Biochemist: Which surface of the bacterial Killer protein does this antibody Fv cover? Here are the sequences, numbered sequentially along each chain.

Target: MSIRSFASKATETLFRTGRHKDFSGIAKVAVRKLDMLEAATVLQDLRSPPANHLEALKGDRAGQHSIRINDQFRICFIWGSSGPEQVEIVDYH

Starting design: VH: EVQLVQSGAEVKKPGASVKVSCKASGYIFKRLIIHWVRQAPGQGLEWIGGILPGKGDTYYRRKFQGRVTMTADTSTSTVYMELSSLRSEDTAVYYCARPPDSPNEDSTYFAYWGQGTLVTVSS VL: DVQVTQSPSSLSASVGDRVTITCRSSQSSPSLDRSRDLSWYLHKPGKAPQLLIYDASNRASGVPDRFSGSGSGTDFTLTISSLQPEDFATYYCLQFFGSIYTFGQGTKVEIK

Predicted starting complex, target first:
């Protein structure tokens, strides 16, 4: 289902253009993971491949999920009824 | 040096199960997905699925869902693919394969392959 | 699932010939159209498949420079600029999309 919204302009720019200065070292992998979000029809589609480490988030991000880009970066999102919402690449380190 | 060494050829009757092994060496076994690919006589290559050995997480092509089970034994660095309810159409050479080393688990291709295991299903 | 079709299914060629093999996806989407997650393999009877090209255009280690790959999205090409005796084999493309790996049906390159 199509991505409905982004929580950051940088993430939207990366998805739209394939490039952003803040993400230059991870751009190829980040775009692939964003494309997985775009293509998913149910949340459980994102458990494949297992390297996504699909996770329901807690605390300040309760109600969100994430998939892993690497040890430093994840993509956080709300799984909405019409598609992913508030999609954002987040630095966890 | 990376090696994937598979178990020997098997002959089975329809309705039986087969379990093929793939022993890995030369890398960190738990970290990389091991994939299984087959080729039936006169046919092309077909991806079956894969397993991440550390957690044992699997994913399978829908066609094989319910008939295939992949497992791993981290103490022996060995993955297994079990295919049940065998039919003559399951006669094939079965390969294990893995991606290149990548710190981000981000490769989408198979750099290393086992030697193949012939499974013959005949009545 | 995305279907992947190779062309031609087989061909006959002589040593020294230029050979071109194409790989095409059955559908198009914005995500698929920018994808370069396609690889090429050489396969000979009794041997394991051998990686030739990854990420559409990068040669794997040890692969001769007569092999080249190009394309993106739905259309990809493998080119052998001057066919050698060891190149008579079956060639497969492999596309990764939507967490699924899909092989093309293969292209058999035979000696004329």
């Amino acid at each position: 289902m199509s991505i409905r919204s982004f929580a950051s302009k940088a993430t939207e720019t990366l998805f739209r253009t394939g490039r952003h200065k803040d993400f230059s070292g991870i751009a190829k992998v980040a775009v692939r993971k964003l494309d997985m979000l775009e293509a998913a029809t149910v949340l459980q589609d994102l458990r494949s491949p297992p390297a996504n480490h699909l996770e329901a988030l807690k605390g300040d991000r309760a109600g969100q999920h994430s998939i892993r880009i690497n040890d430093q970066f994840r993509i956080c999102f709300i799984w909405g009824s019409s598609g992913p919402e508030q999609v954002e690449i987040v630095d966890y380190h | 040096e990376v090696q994937l060494v598979q178990s020997g050829a098997e002959v089975k009757k329809p309705g039986a199960s087969v379990k093929v092994s793939c022993k890995a060496s030369g890398y960190i076994f738990k970290r990389l997905i091991i994939h299984w690919v087959r080729q039936a006589p006169g046919q092309g290559l077909e991806w079956i699925g894969g397993i991440l050995p550390g957690k044992g997480d699997t994913y399978y092509r829908r066609k094989f869902q319910g008939r295939v089970t992949m497992t791993a034994d981290t103490s022996t660095s060995t993955v297994y693919m079990e295919l049940s309810s065998l039919r003559s159409e399951d006669t094939a050479v079965y390969y294990c394969a893995r991606p290149p080393d990548s710190p981000n688990e981000d490769s989408t291709y198979f750099a290393y392959w086992g030697q193949g295991t012939l499974v013959t299903v005949s009545s | 699932d995305v279907q992947v079709t190779q062309s031609p299914s087989s061909l006959s060629a002589s040593v020294g010939d230029r050979v071109t093999i194409t790989c095409r996806s059955s559908q198009s989407s914005p995500s698929l159209d920018r994808s370069r997650d396609l690889s090429w393999y050489l396969h000979k009877p009794g041997k394991a498949p051998q990686l030739l090209i990854y990420d559409a255009s990068n040669r794997a280690s040890g692969v001769p420079d007569r092999f080249s790959g190009s394309g993106s999205g739905t259309d990809f090409t493998l080119t052998i600029s001057s066919l050698q005796p060891e190149d008579f084999a079956t060639y497969y493309c492999l596309q990764f999309f939507g967490s699924i790996y899909t092989f093309g049906q293969g292209t058999k390159v035979e000696i004329k």

Structural biologist: It covers a helical stretch of the target from Lys28 to Met36, a loop from Ser48 to Ala51, and the region around Arg68 and Asn70. All structures and binding effects here are computed, not measured. Binder residues carry the label VH or VL.

Biochemist: What does VH Asp106Gly do?

Structural biologist: It is predicted to be damaging. This CDR-H3 aspartate rests against target Val29 and hydrogen-bonds through its backbone to Arg32. With glycine, the complex has no reliable modelled arrangement, perhaps because the loop loses a side chain and gains flexibility. The starting sequence remains the working design.

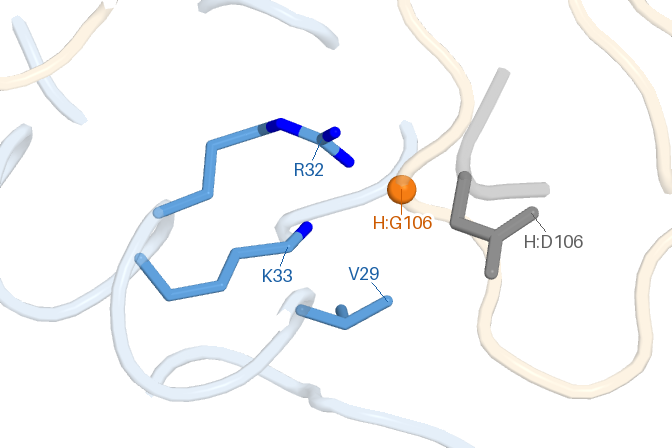
VH Asp106Gly, with the old side chain gray, the new residue orange, and target Val29, Arg32 and Lys33 blue. The close-ups each come from a single predicted structure, whose polar contacts are dashed; some don't hold up in repeat predictions, and the text doesn't count them.

Biochemist: And VL Ser31Leu?

Structural biologist: That variant outperforms the start in silico and becomes the working design. In CDR-L1, serine hydrogen-bonds to target Asp35. Leucine gives up the bond but lies against Asp35, Glu38 and Ala39, and covering more helix probably outweighs the loss. Elsewhere, VH Asp106 gains a salt bridge to target Lys33 and VL Phe96 reaches Pro49, while VH Asn104 leaves Asn70.

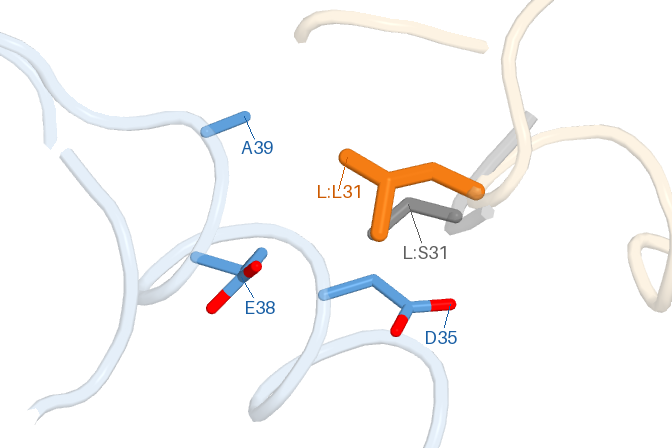
VL Ser31Leu beside target Asp35, Glu38 and Ala39.

Biochemist: How does VH Glu105Asp fare?

Structural biologist: It is predicted to be advantageous and is carried forward. In the working design, this CDR-H3 glutamate has no consistent partner. Aspartate, one carbon shorter, touches target Ala51, forms a salt bridge with Lys33 and makes a backbone-to-backbone hydrogen bond with Ile69. The shorter acid seems to seat the loop better. Beside it, VH Asn104 gains contacts with target Val29 and Asn70, and VH Asp106 shifts its salt bridge from Lys33 to Arg32.

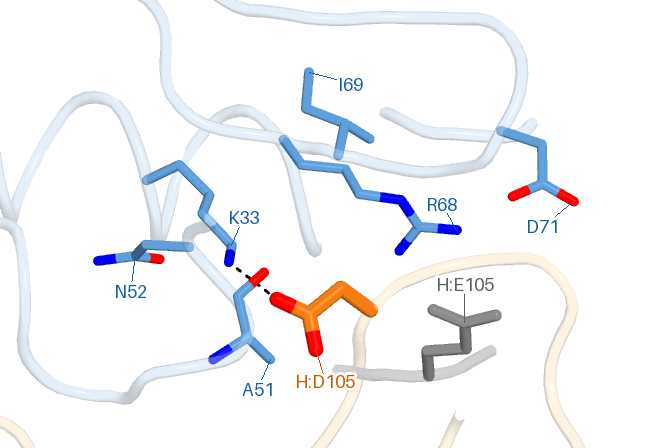
VH Glu105Asp with target Lys33, Ala51, Arg68 and Ile69.

Biochemist: What about VH Leu52Met?

Structural biologist: It underperforms the working design in silico. Leucine in CDR-H2 sits against target Pro50, and methionine touches both Pro50 and Ala51. The contacts alone don't explain the decline, though ordering a more flexible side chain may carry a cost.

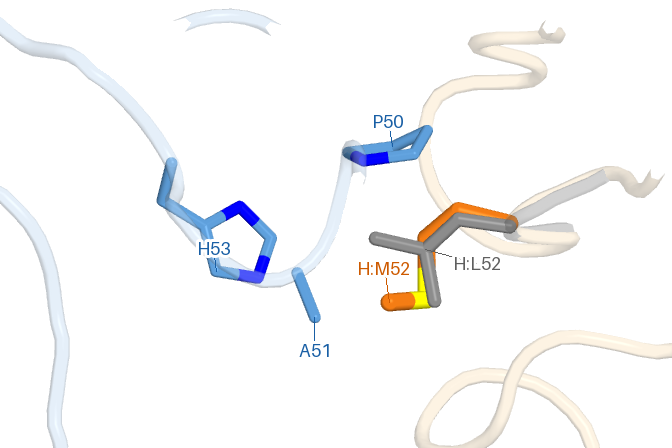
VH Leu52Met near target Pro50, Ala51 and His53.

Biochemist: And VH Leu52Val?

Structural biologist: Valine is predicted to be severely damaging. Where leucine meets target Pro50, this variant yields no dependable placement. Valine is shorter and branches nearer the backbone, so it may not reach the proline ring. Together with methionine, it suggests that shape matters here beyond hydrophobicity. Leucine stays.

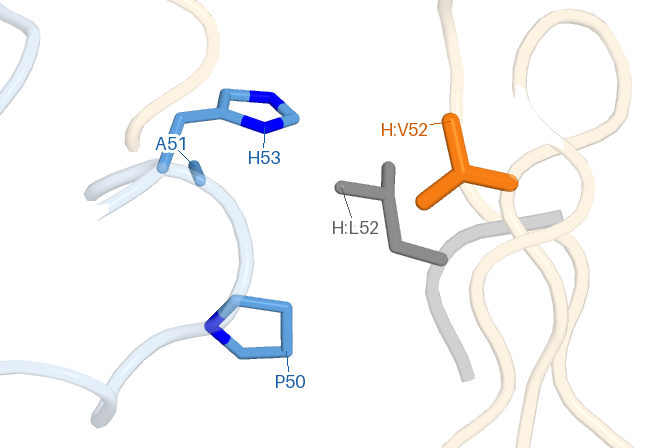
VH Leu52Val with target Pro50, Ala51 and His53.

Biochemist: What happens with VL Arg34Tyr?

Structural biologist: In silico, it underperforms by a wide margin. The CDR-L1 arginine hydrogen-bonds to the backbone of target Phe15, leans on Val31 and forms a salt bridge with Asp35. Tyrosine keeps the first two interactions and adds contact with target Thr17 and Gly18, but has no positive charge for Asp35. That lost pairing is the likely cause.

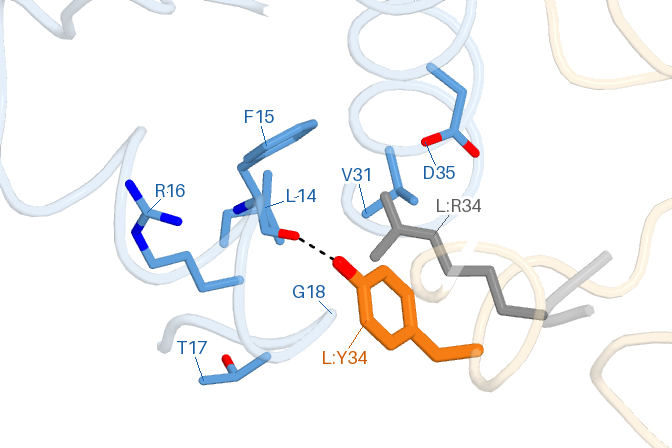
VL Arg34Tyr among target Phe15, Thr17, Gly18, Val31 and Asp35.

Biochemist: How about VH Asp106Arg?

Structural biologist: It is predicted to be very damaging. The aspartate now touches target Val29 and forms salt bridges with Lys28 and Arg32. With arginine, no trustworthy complex emerges, plausibly because a bulky positive side chain is repelled by this positive patch.

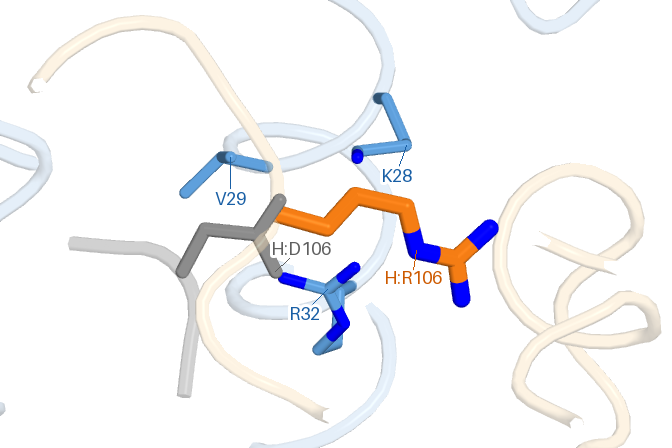
VH Asp106Arg laid onto the working design's pose, with target Lys28, Val29 and Arg32.

Biochemist: What does VL Ser99Thr do?

Structural biologist: This variant underperforms in silico. Serine in CDR-L3 touches target Ser48 and hydrogen-bonds to its backbone. Threonine keeps the contact but loses the bond, perhaps because its extra methyl group turns the hydroxyl away.

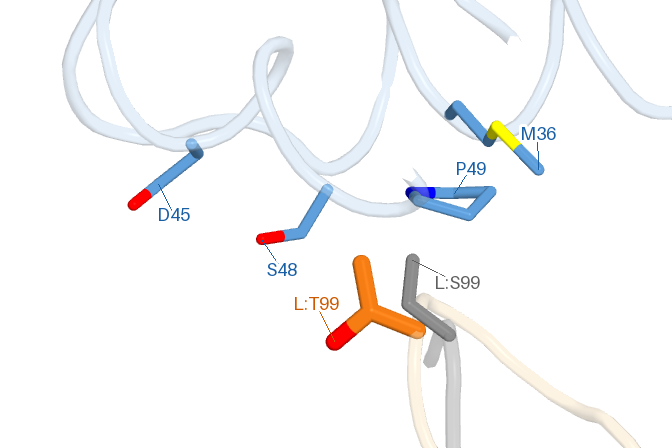
VL Ser99Thr near target Met36, Asp45, Ser48 and Pro49.

Biochemist: And VH Asp105Val?

Structural biologist: The substitution is predicted to be damaging, so aspartate stays. Valine makes no lasting contact, giving up the salt bridge to target Lys33, the contact with Ala51 and the backbone bond to Ile69. VH Asn104 also loses its bond to target Asn70. VH Asp106 picks up target Lys33, but apparently that cannot compensate.

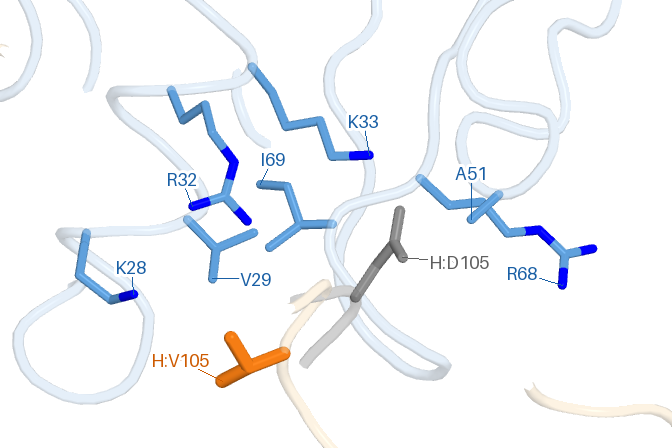
VH Asp105Val with target Lys33, Ala51, Arg68 and Ile69.

Biochemist: How does VH Asp106Pro compare?

Structural biologist: It underperforms heavily in silico, and its position on the target is uncertain. Proline removes the charge that pairs with target Lys28 and Arg32. It also restricts the backbone and lacks an amide hydrogen, which may distort the loop.

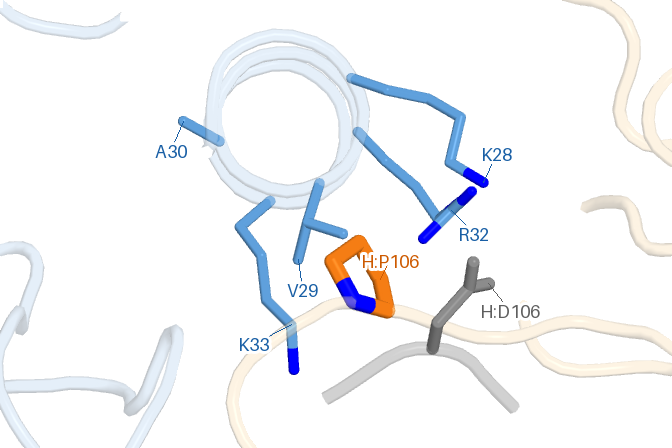
VH Asp106Pro laid onto the working design's pose, with target Lys28, Val29, Arg32 and Lys33.

Biochemist: What about VH Asp106Asn?

Structural biologist: Asparagine is predicted to be damaging, though less so than arginine or proline. It still touches target Val29 and makes hydrogen bonds with Arg32, Lys33 and the backbone of Ile69, but the salt bridges to Lys28 and Arg32 disappear. Since asparagine and aspartate are so similar in shape, the charge itself appears to matter.

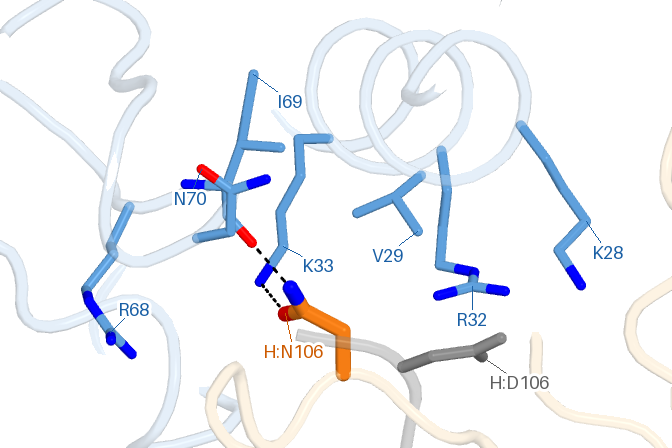
VH Asp106Asn among target Lys28, Val29, Arg32, Lys33 and Ile69.

Biochemist: And VL Gly98Leu?

Structural biologist: It is predicted to be strongly advantageous and joins the working design. Glycine in CDR-L3 has no stable contact, whereas leucine settles against target Met36 and Ala39. Burying this nonpolar part of the helix probably explains the gain, which comes even though VL Ser99 loses its hydrogen bond to target Ser48.

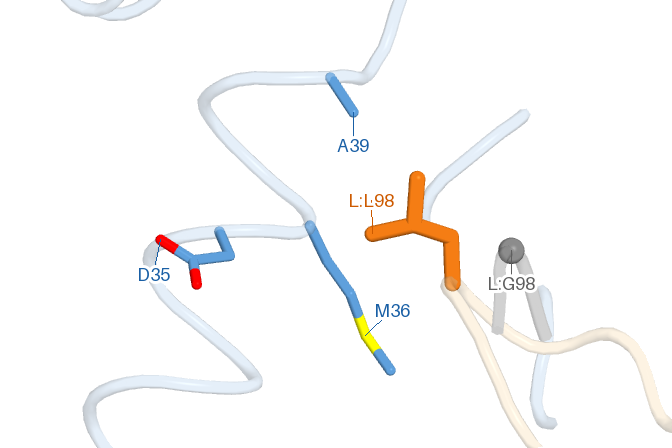
VL Gly98Leu beside target Asp35, Met36 and Ala39.

Biochemist: What happens with VH Pro103Tyr?

Structural biologist: It is predicted to be tolerated, with no clear gain, so proline stays. This CDR-H3 proline only grazes target Asn70, while tyrosine lies against it and hydrogen-bonds to Gln72. Nearby, VH Asp105 gains a salt bridge to target Lys33 but loses packing against Ile69. These changes may offset each other.

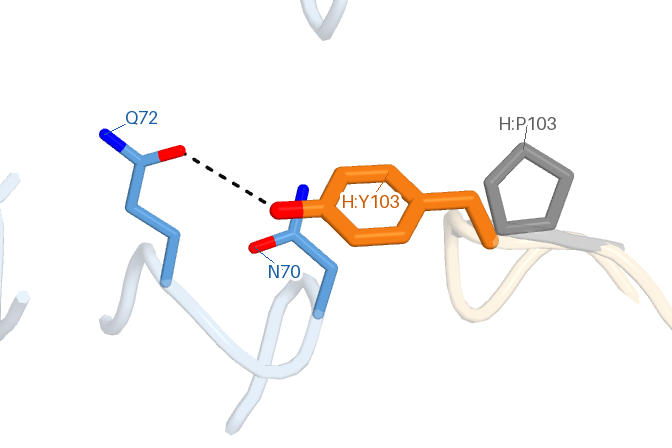
VH Pro103Tyr with target Asn70 and Gln72.

Biochemist: How does VH Tyr59Arg fare?

Structural biologist: The variant greatly underperforms the working design in silico. Tyrosine in CDR-H2 covers target Pro49 and Pro50, whereas arginine touches Ser48 and Pro50 and lets go of Pro49. Aromatic rings fit well against prolines, and a flexible, charged chain is probably a poor replacement.

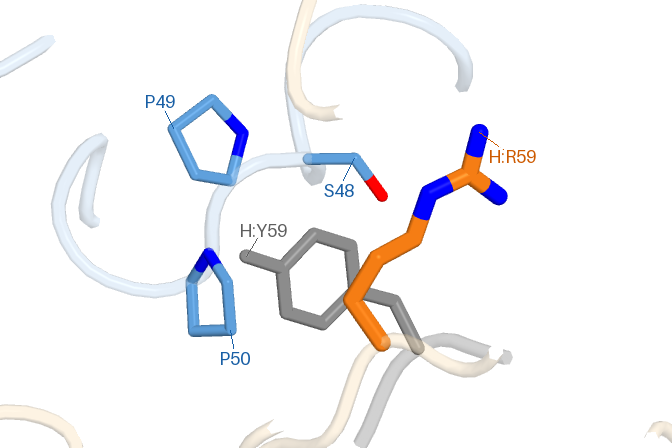
VH Tyr59Arg beside target Ser48, Pro49 and Pro50.

Biochemist: What about VH Asp57Gly?

Structural biologist: It comes out about level in silico and is not kept. The CDR-H2 aspartate contacts target Pro50, which glycine scarcely reaches, and VL Arg34 also loses its contact with target Val31. Neither contact seems to contribute much.

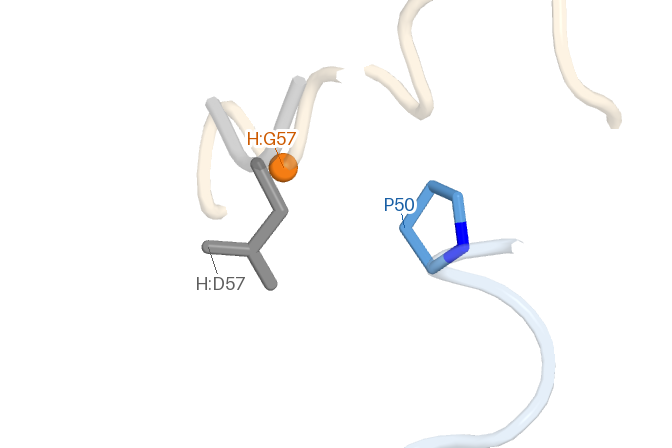
VH Asp57Gly near target Pro50.

Biochemist: And VH Arg31Lys?

Structural biologist: Lysine is predicted to be tolerated without benefit, so the working design is unchanged. The CDR-H1 arginine only brushes target Asp71, and lysine has no regular partner. VH Asp105 gains a backbone hydrogen bond to target Lys33, to little apparent effect. The result fits a charge-preserving substitution at the rim of the interface.

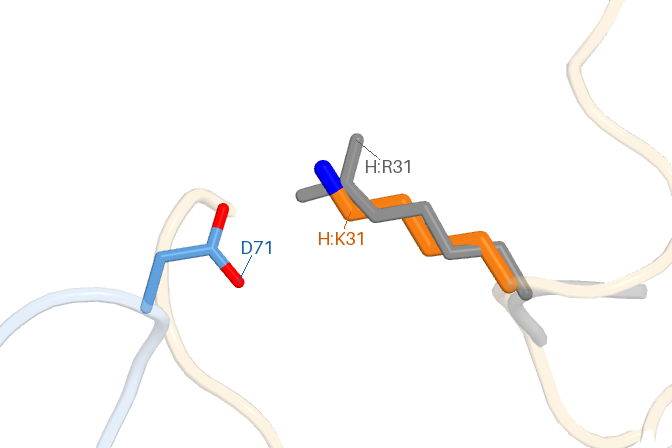
VH Arg31Lys near target Asp71.

Biochemist: Which design ranks highest overall?

Structural biologist: VH Glu105Asp + VL Ser31Leu + VL Gly98Leu, which far outperforms the start in silico and has a confidently predicted interface.

Its sequence is: VH: EVQLVQSGAEVKKPGASVKVSCKASGYIFKRLIIHWVRQAPGQGLEWIGGILPGKGDTYYRRKFQGRVTMTADTSTSTVYMELSSLRSEDTAVYYCARPPDSPNDDSTYFAYWGQGTLVTVSS VL: DVQVTQSPSSLSASVGDRVTITCRSSQSSPLLDRSRDLSWYLHKPGKAPQLLIYDASNRASGVPDRFSGSGSGTDFTLTISSLQPEDFATYYCLQFFLSIYTFGQGTKVEIK

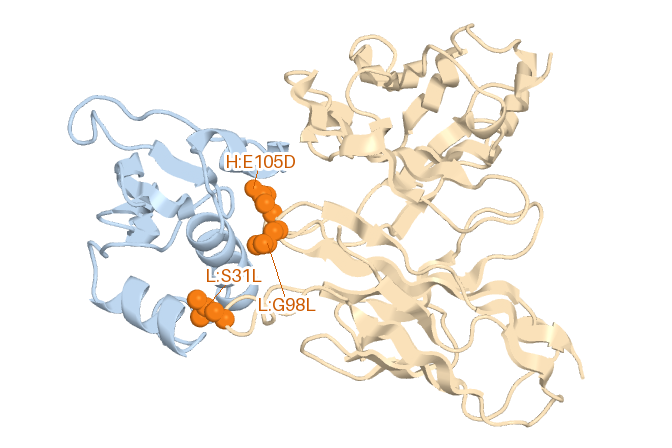
The whole final complex, with the target pale blue, the binder pale orange, and the side chains of VH Asp105, VL Leu31 and VL Leu98 as orange spheres.

Biochemist: So what does this target want from a binder?

Structural biologist: Along the target's helix, the predictions favor leucine at VL 98 against Met36 and Ala39, leucine at VL 31 against Glu38, and arginine at VL 34 to pair with Asp35.

For the target's basic patch of Lys28, Arg32, Lys33 and Arg68, they favor aspartates at VH 105 and 106, although the exact partners shift between models. In the final design, VH Asp105 pairs with target Arg68 and bonds to the Ile69 backbone, VH Asp106 rests on Val29, and VL Asp37 pairs with Lys28 and Arg32.

On the target's loop, they favor VH Leu52 against Pro50, the ring of VH Tyr59 over Pro49 and Pro50, and serine over threonine at VL 99 beside Ser48. VH 31, 57 and 103 each tolerate the one alternative tried.

The predictions argue most strongly against arginine or proline at VH 106, shortening VH 52 to valine, trading the ring at VH 59 for arginine, and giving up the positive charge at VL 34, even for a residue that touches more of the target.